Side-chain substitutions in a nanobody against a Hyphomicrobium carrier domain-containing protein

The target is a carrier domain-containing protein from an unclassified Hyphomicrobium, possibly a single domain of it: MPNLATAETTSTAEASAVLASMEAFFAQSSPGALTEPFGAQTALLSSGLLDSLSMLQLTTHLSDTFGIEFEDDDFTMENFATAGQIADLVAAKLTRSG

The starting nanobody, numbered sequentially along its chain like the target, is: QVQLVESGGGLVQAGGSLRLSCAASGSIASRNGEGWYRQAPGKQRELVATIYKNGSIHYADSVKGRFTISRDNAKNTVYLQMNSLKPEDTAVYYCRHNQRYNGRNETYWGQGTQVTVSS

Computed backbone of the complex, before any changes:
């Protein structure tokens, strides 16, 4: 599957479920902060939706929901910049053995 | 290792119902994601329904209101009740089990069961 698209790594079925869970999280934790449609391209770090506290709350929510664990190496600017990047990371943990 | 055995597929007329079962056996360490995917000829595999670790459920939009996923943890079995079936539901349905064991994510798939909905 060498075809690159904006959501190529988030085209997996699990990434859609993760995105929906993240949208619900932000809708509840930051009511009114979602002024644009939420999706894979939604900026998290640069928009201010994700700061030190909300990052802890979000990763706890995702771990509780999906039963995955975030490793120290997962916490990079690249992985947490947008909702799609987080969704891809979580989806990979749900679908890959290892 | 976890083994998944699917059953309940078959041929049914449009508007009918089927119930799929997926029995898991072996070393079941957790239930992080259990559910159903399907793949029609010439199409990509797509999520149908999944129950996650905390019990939350996700359905594909195309099946909401018609399909119901449930789980019996005592029997290690996941069910998919499919009502109001349409020809577009025709596909091979695959069961999936995701768990975390000894610090590693493990994903298992069933062999698939054919569901054919005649018009």
């Amino acid at each position: 599957m060498p075809n690159l698209a904006t959501a190529e790594t988030t085209s997996t079925a699990e990434a859609s479920a993760v995105l929906a869970s993240m949208e619900a999280f932000f809708a509840q934790s930051s009511p009114g902060a979602l002024t644009e449609p939420f999706g894979a391209q939604t900026a998290l770090l640069s928009s201010g939706l994700l700061d030190s506290l909300s990052m802890l709350q979000l990763t706890t929510h995702l771990s509780d929901t999906f039963g995955i664990e975030f490793e120290d190496d997962d916490f990079t600017m690249e992985n947490f910049a947008t909702a799609g990047q987080i969704a891809d990371l979580v989806a990979a943990k749900l679908t890959r053995s290892g | 290792q976890v083994q998944l055995v699917e059953s309940g597929g078959g041929l049914v007329q449009a508007g009918g119902s089927l119930r799929l079962s997926c029995a898991a056996s072996g070393s079941i360490a957790s239930r992080n994601g259990e559910g159903w995917y399907r793949q029609a000829p010439g199409k990509q595999r797509e999520l149908v329904a999944t129950i996650y670790k905390n019990g939350s459920i996700h359905y594909a939009d195309s099946v909401k209101g018609r399909f119901t996923i449930s789980r019996d943890n005592a029997k290690n079995t996941v069910y998919l009740q499919m009502n109001s079936l349409k020809p577009e539901d025709t596909a091979v349905y695959y069961c999936r089990h995701n768990q975390r064991y000894n610090g590693r994510n493990e994903t298992y798939w069933g062999q698939g069961t054919q569901v054919t909905v005649s018009s």

All structures and binding outcomes described here are computed predictions, not measurements.

Step 1. Changing the nanobody's Arg100 to Asn and Thr107 to Phe, both in CDR3, leaves performance in silico about level. Asn100 gives up a salt bridge to target Glu69, while Phe107 still rests on target Thr95 but loses the threonine's hydrogen bonds. Those polar contacts may be dispensable here, or their loss may be offset by altered packing. The starting design remains the parent sequence, on which further substitutions are made.

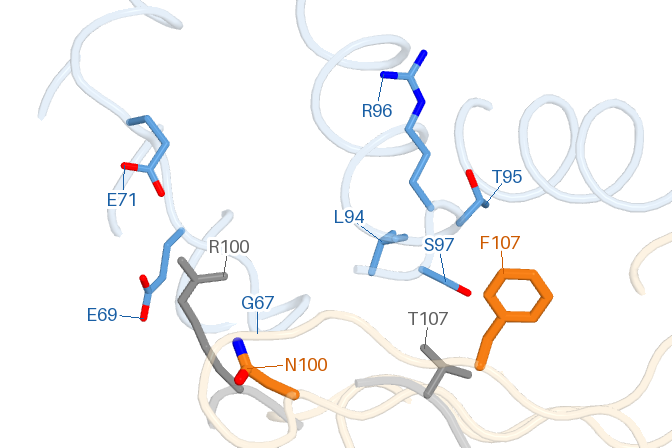
Arg100 to Asn and Thr107 to Phe near target Glu69 and Thr95, with old side chains gray, new ones orange and target residues blue. Here and below, any dashes link polar atoms that lie close in one sampled model; the text counts only contacts that most of the models share.

Step 2. With Lys53 to Ile in CDR2 and Arg104 to Asp in CDR3, the nanobody underperforms in silico. Lys53 hydrogen-bonds to target Thr65, main chain to main chain, and lies against target Gly67; Arg104 touches target Gly98. The variant cannot be placed reliably on the target. A branched isoleucine might disturb the backbone pairing, but the contacts do not settle the cause.

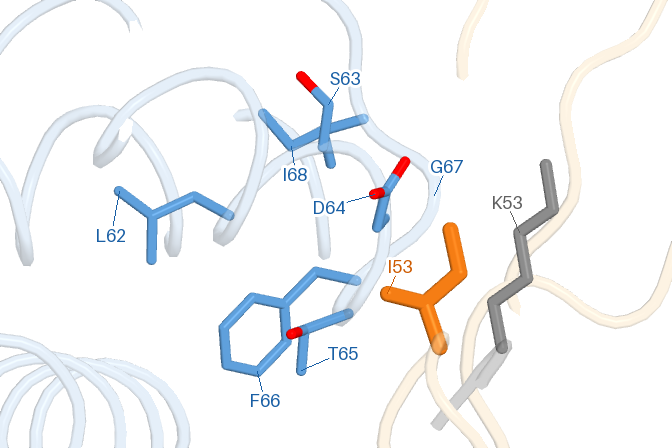
Lys53 to Ile, overlaid on the parent pose, beside target Thr65, Phe66 and Gly67.

Step 3. Tyr52 to Arg in CDR2 and Glu106 to Asn in CDR3 together underperform the parent sequence in silico. Tyr52 hydrogen-bonds to target Glu14 and sets its ring against target Ala17, Phe66 and Leu94, whereas Glu106 only grazes the target. No dependable complex emerges, plausibly because a flexible, charged arginine is a poor match for that nonpolar patch.

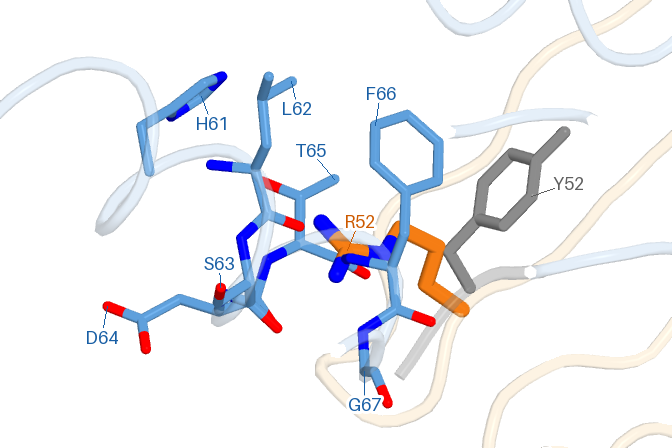
Tyr52 to Arg, overlaid on the parent pose, with the target segment from His61 to Gly67.

Step 4. A variant carrying Tyr52 to Phe and, in CDR3, Asn98 to Ser underperforms in silico. Phenylalanine keeps the ring but lacks the hydroxyl that bonds to target Glu14. Serine may be too short to reach target Leu94, which Asn98 both touches and hydrogen-bonds. Either loss could explain why the variant's placement is uncertain.

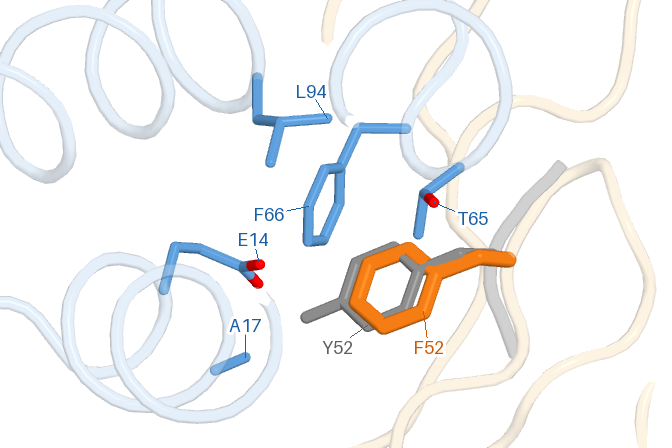
Tyr52 to Phe, superimposed on the parent pose, among target Glu14, Ala17, Phe66 and Leu94.

Step 5. The CDR3 substitutions Arg96 to Glu and Arg104 to Ala yield a design that underperforms in silico. The nanobody's Arg96 forms a salt bridge with target Glu14 and bonds to the backbone of target Leu94. A glutamate there would face a like charge, which probably matters more than trimming the side chain beside target Gly98. The model offers no trustworthy arrangement in which to check this.

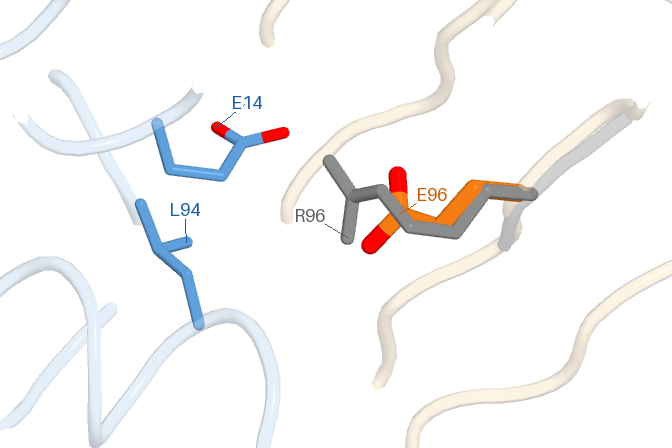
Nanobody Arg96 to Glu, superimposed on the parent pose, with target Glu14 and Leu94.

Step 6. With His58 to Phe in CDR2 and Arg104 to Glu, the design outperforms in silico and becomes the parent sequence. His58 touches target Ala17, and Phe58 extends that contact to target Ser16. Glu104 only brushes target Gly98, where arginine lay more closely. A nonpolar ring plausibly suits the small side chains of this helix face, although its effect cannot be separated from the charge reversal.

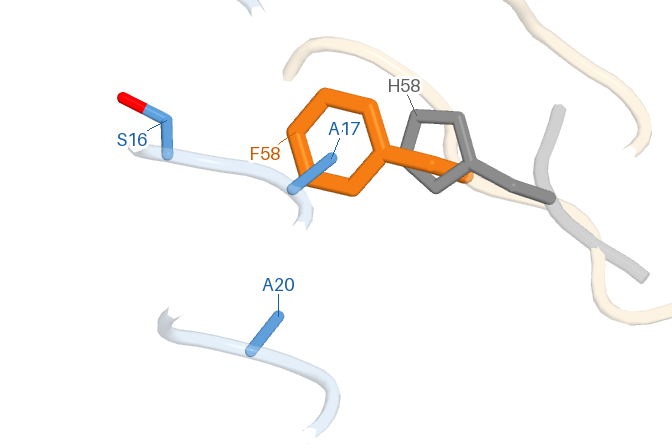
His58 to Phe beside target Ser16, Ala17 and Ala20.

Step 7. Asn98 to Val and Thr107 to Gln together outperform the parent sequence in silico, and both are carried forward. Val98 gives up a hydrogen bond to the backbone of target Leu94 but stays against that residue, pairing one aliphatic side chain with another. Gln107 settles on target Thr95, which Thr107 only skims in the parent's model. Better packing at either position may account for the gain.

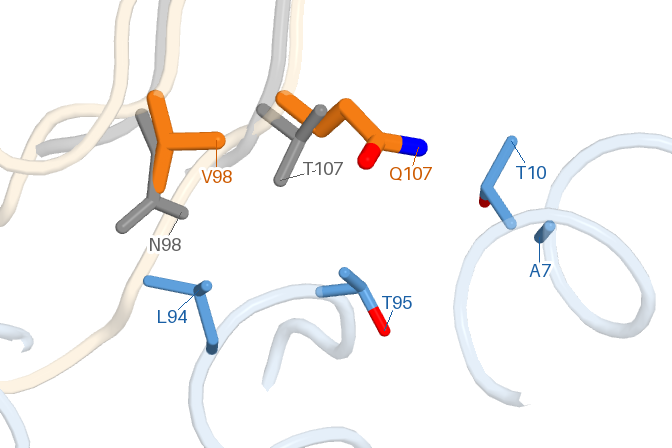
Asn98 to Val and Thr107 to Gln with target Thr10, Leu94 and Thr95.

Step 8. Combining Asn32 to Ile in CDR1 with Glu104 to Arg makes the nanobody underperform in silico by a wide margin. Asn32 hydrogen-bonds to the backbone of target Gly67, which an isoleucine side chain cannot do, and the variant has no well-defined position. Arg104 merely restores the starting residue beside target Gly98, so suspicion falls mainly on Ile32, though the reversal may also undo part of the gain of step 6.

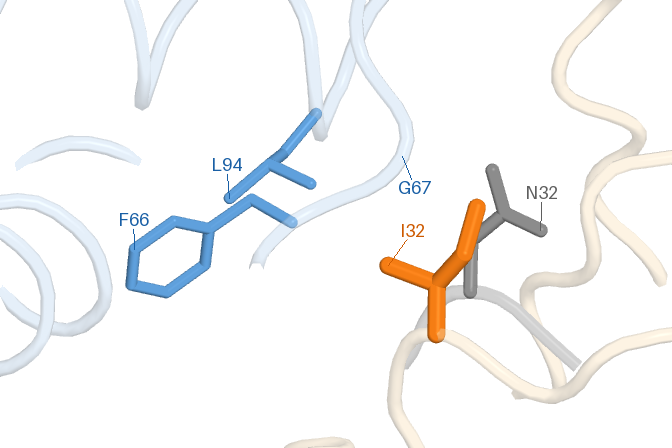
Asn32 to Ile near target Phe66, Gly67 and Leu94.

Step 9. The pairing of Tyr52 to Phe with Arg96 to Asn greatly underperforms in silico. Both original nanobody residues engage target Glu14, one through its hydroxyl and the other through a salt bridge. Removing hydroxyl and charge together probably leaves that carboxylate poorly compensated, and no credible complex is predicted.

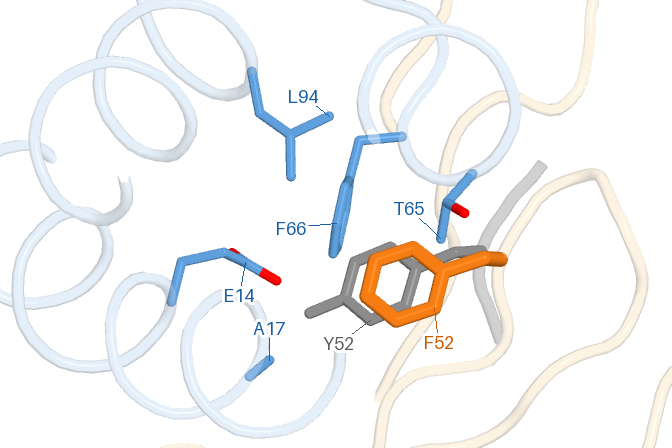
Tyr52 to Phe, laid onto the parent pose, with target Glu14, Ala17, Thr65, Phe66 and Leu94.

Step 10. After Asn54 to Thr in CDR2 and Gln107 to Met, the design underperforms heavily in silico. Asn54 holds target Thr65 through both main-chain and side-chain hydrogen bonds; Thr54 still touches it but makes neither. Met107 keeps the contact with target Thr95 and also reaches target Thr10. The lost hydrogen bonding appears to cost more than the added packing returns.

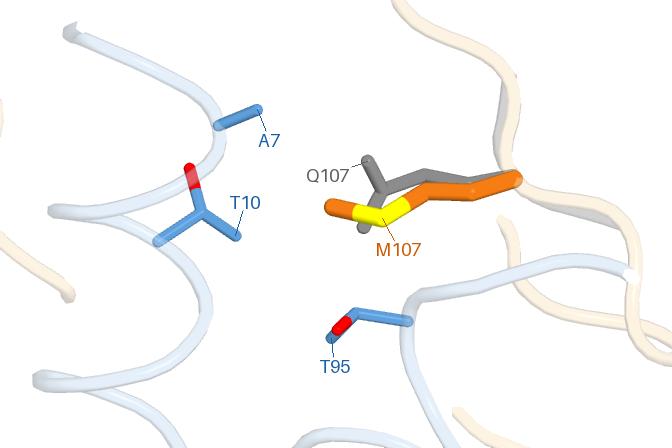
Gln107 to Met beside target Ala7, Thr10 and Thr95.

Step 11. Asn54 to His, made alongside Phe58 to Val, strongly underperforms the parent sequence in silico. Histidine is bulkier than asparagine and may not reproduce its bonding to target Thr65. Valine is probably too small to cover target Ser16, Ala17 and Ala20 as the phenyl ring does. With the variant's position unresolved, the two effects cannot be weighed.

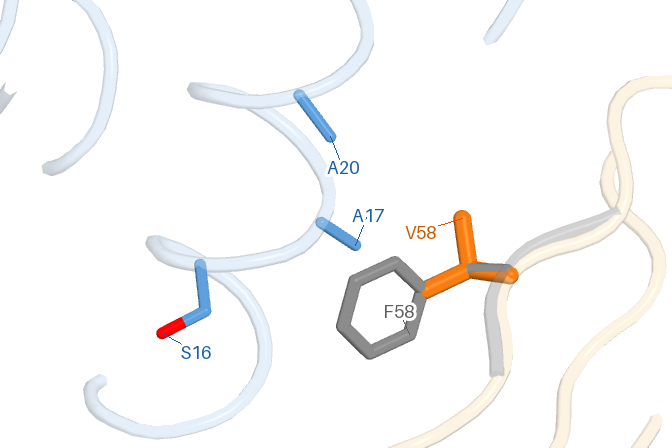
Phe58 to Val, laid onto the parent pose, facing target Ser16, Ala17 and Ala20.

Step 12. A nanobody bearing Asn32 to Leu and Phe58 to Val underperforms in silico by a large margin. Leucine, like isoleucine in step 8, has no polar group for the backbone of target Gly67, and valine again removes the ring from the helix around target Ala17. The complex is poorly defined, and either substitution could be responsible.

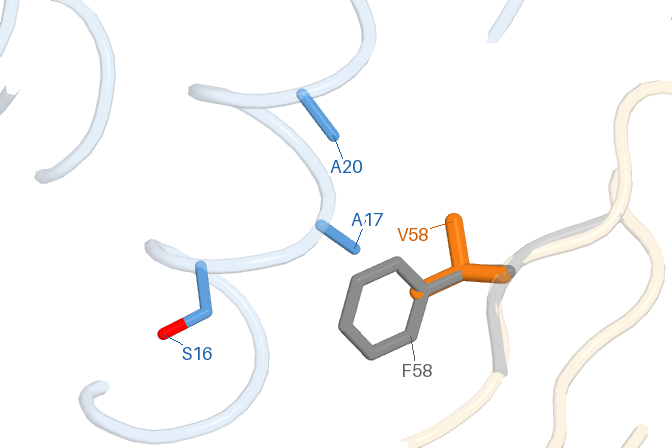
Phe58 to Val with target Ser16, Ala17 and Ala20, shown in the parent pose.

Step 13. Substituting Asn54 to Pro and Arg100 to Lys gives a variant that greatly underperforms in silico. Proline lacks an amide hydrogen and restricts the backbone where Asn54 pairs with target Thr65. Lysine keeps the charge that Arg100 offers target Glu69, and step 1 lost that salt bridge without evident cost. Proline is therefore the likelier cause, although no reliable structure confirms it.

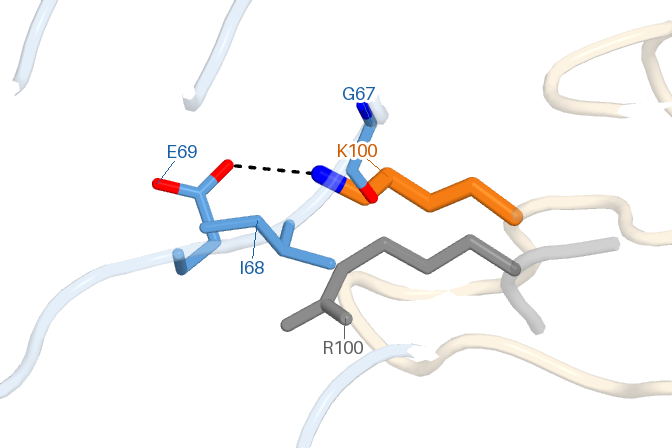
Arg100 to Lys near target Gly67, Ile68 and Glu69.

Step 14. With Tyr52 to Leu and Arg96 to Lys, the nanobody underperforms severely in silico. Leucine is hydrophobic but has neither the flat ring that meets target Ala17 and Phe66 nor the hydroxyl for target Glu14. Lysine is positive but lacks arginine's reach and planar hydrogen-bonding group. The model finds no convincing placement, suggesting that general chemical character is not enough in at least one of these positions.

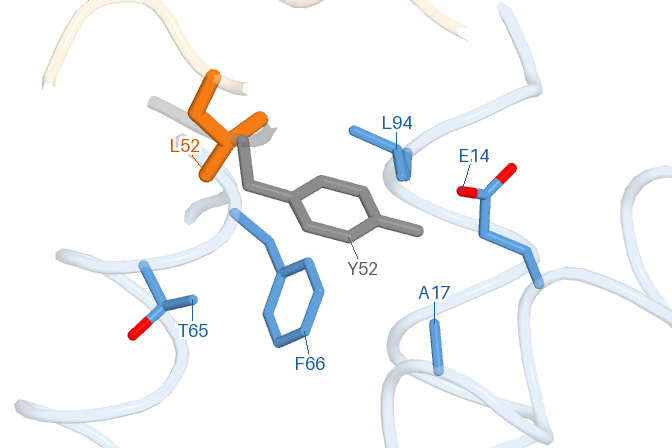
Tyr52 to Leu, overlaid on the parent pose, among target Glu14, Ala17, Phe66 and Leu94.

Step 15. Tyr52 to Arg and Arg96 to Phe jointly underperform in silico, falling far below the parent sequence. The nanobody still offers an aromatic ring and an arginine near target Glu14, but in exchanged positions. In the parent's geometry this would put a charge on the nonpolar patch and a phenyl ring at the site of the salt bridge, which may be why no clear binding mode is found.

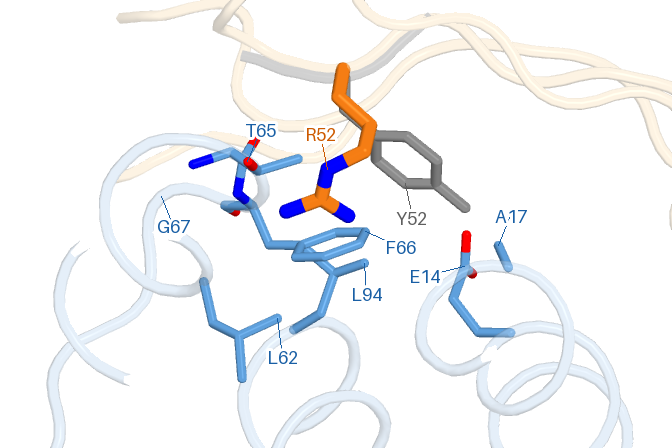
Tyr52 to Arg, overlaid on the parent pose, with target Glu14, Ala17, Thr65, Phe66 and Leu94.

Step 16. The CDR2 substitutions Thr50 to Lys and Asn54 to Leu produce a design that underperforms sharply in silico. Thr50 lies just within reach of target Glu14; a lysine might attract that residue but could also crowd its existing partners. Leucine resembles asparagine in size yet cannot make its side-chain hydrogen bond to target Thr65. Both explanations are tentative, since the variant's orientation is uncertain.

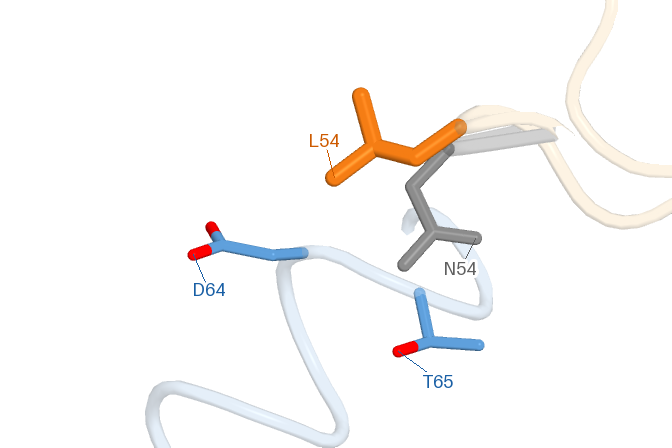
Asn54 to Leu, superimposed on the parent pose, beside target Asp64 and Thr65.

Step 17. When Thr50 to Asp is joined by Arg100 to Thr, the variant greatly underperforms in silico. The nanobody adopts a different pose, in which Asp50 hydrogen-bonds to the target's Ser52 and Thr100 grazes the target's Leu56, with the salt bridge from position 100 to target Glu69 gone. Repulsion between Asp50 and target Glu14 may disfavor the original site. New hydrogen bonds alone are thus no sign of a better design.

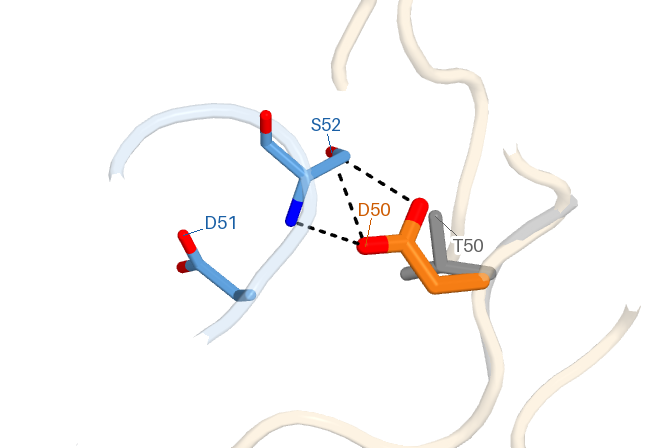
Thr50 to Asp with target Asp51 and Ser52, the parent nanobody laid onto the variant's pose.

Step 18. With Ser56 to Tyr in CDR2 and Asn105 to Thr in CDR3, the design outperforms in silico by a wide margin and becomes the parent sequence. Ser56 scarcely reaches target Thr65, whereas Tyr56 lies against target Ala17, Ser21, Thr65 and Phe66 and hydrogen-bonds to the backbone of the first two. Thr105 keeps the bond to the backbone of target Lys93 and still touches target Leu94, but no longer bonds to it. Nearby contacts shift too: framework Tyr37 loses its hydrogen bond to target Glu14, and Tyr52 draws away from target Thr65 and Leu94. The new ring bridging two target helices is the likeliest source of the gain, though it is not tested alone.

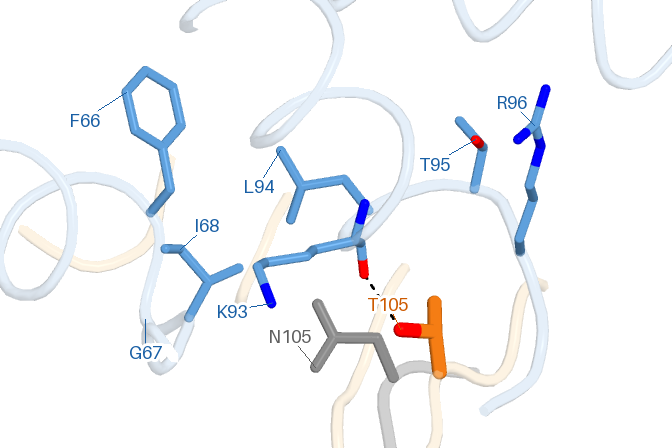
Asn105 to Thr near target Lys93, Leu94 and Thr95.

Step 19. Tyr52 to Phe combined with Phe58 to Val underperforms the new parent sequence heavily in silico. The first removes the hydroxyl directed at target Glu14, and the second removes the ring covering target Ser16, Ala17 and Ala20. The variant cannot be positioned with confidence, so Tyr56 apparently does not make up for the combined loss.

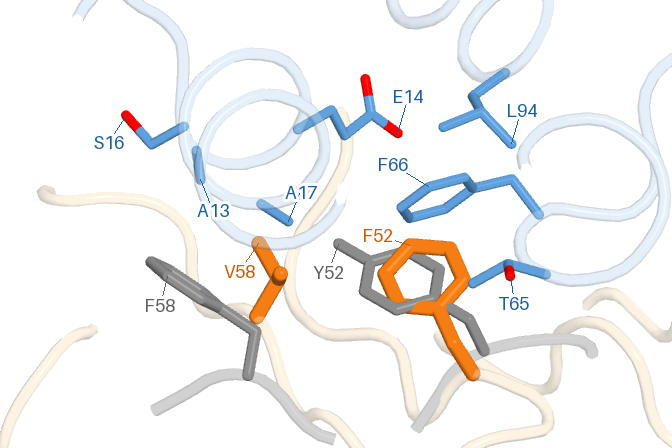
Tyr52 to Phe and Phe58 to Val with target Glu14, Ser16, Ala17 and Phe66.

The best design is that of step 18, which far outperforms the starting nanobody in silico and has a confidently predicted interface. It carries Ser56 to Tyr, His58 to Phe, Asn98 to Val, Arg104 to Glu, Asn105 to Thr and Thr107 to Gln.

Its sequence is: QVQLVESGGGLVQAGGSLRLSCAASGSIASRNGEGWYRQAPGKQRELVATIYKNGYIFYADSVKGRFTISRDNAKNTVYLQMNSLKPEDTAVYYCRHVQRYNGETEQYWGQGTQVTVSS

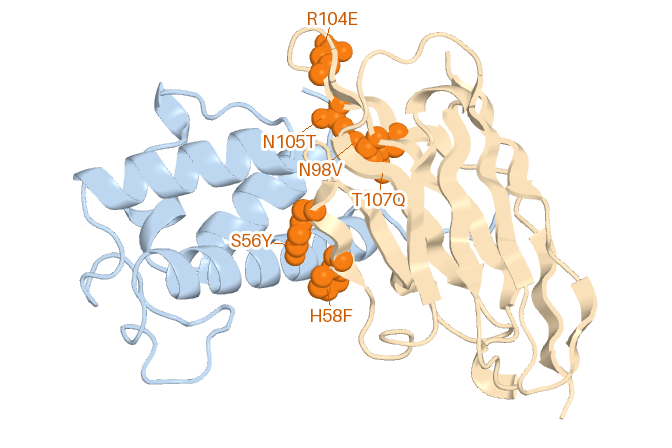
The whole final complex, with the target pale blue, the nanobody pale orange and side chains that differ from the start as orange spheres.

The predictions favor a binder that meets target Glu14 with a tyrosine hydroxyl at position 52 and an arginine at 96, and that covers the neighboring helical surface with aromatic rings. Phe58 lies over target Ser16, Ala17 and Ala20, while Tyr56 spans from that helix to target Thr65 and Phe66. Along the target's Thr65 to Gly67, they favor hydrogen bonding, supplied by asparagines at 32 and 54 and by the main chain of 53 and 54. Against the target's Lys93 to Thr95, the preferred design uses uncharged side chains: a nonpolar Val98 and the polar Thr105 and Gln107. Arg100 pairs with target Glu69 but appears less essential.

Because every substitution comes with a partner, these preferences for single positions are inferences. On that footing, the predictions argue against replacing Tyr52 or Arg96 even conservatively, placing an acid at 50 or 96 near target Glu14, exchanging the asparagines at 32 and 54 for residues that cannot reproduce their hydrogen bonds, and shrinking the ring at 58 to a small aliphatic side chain.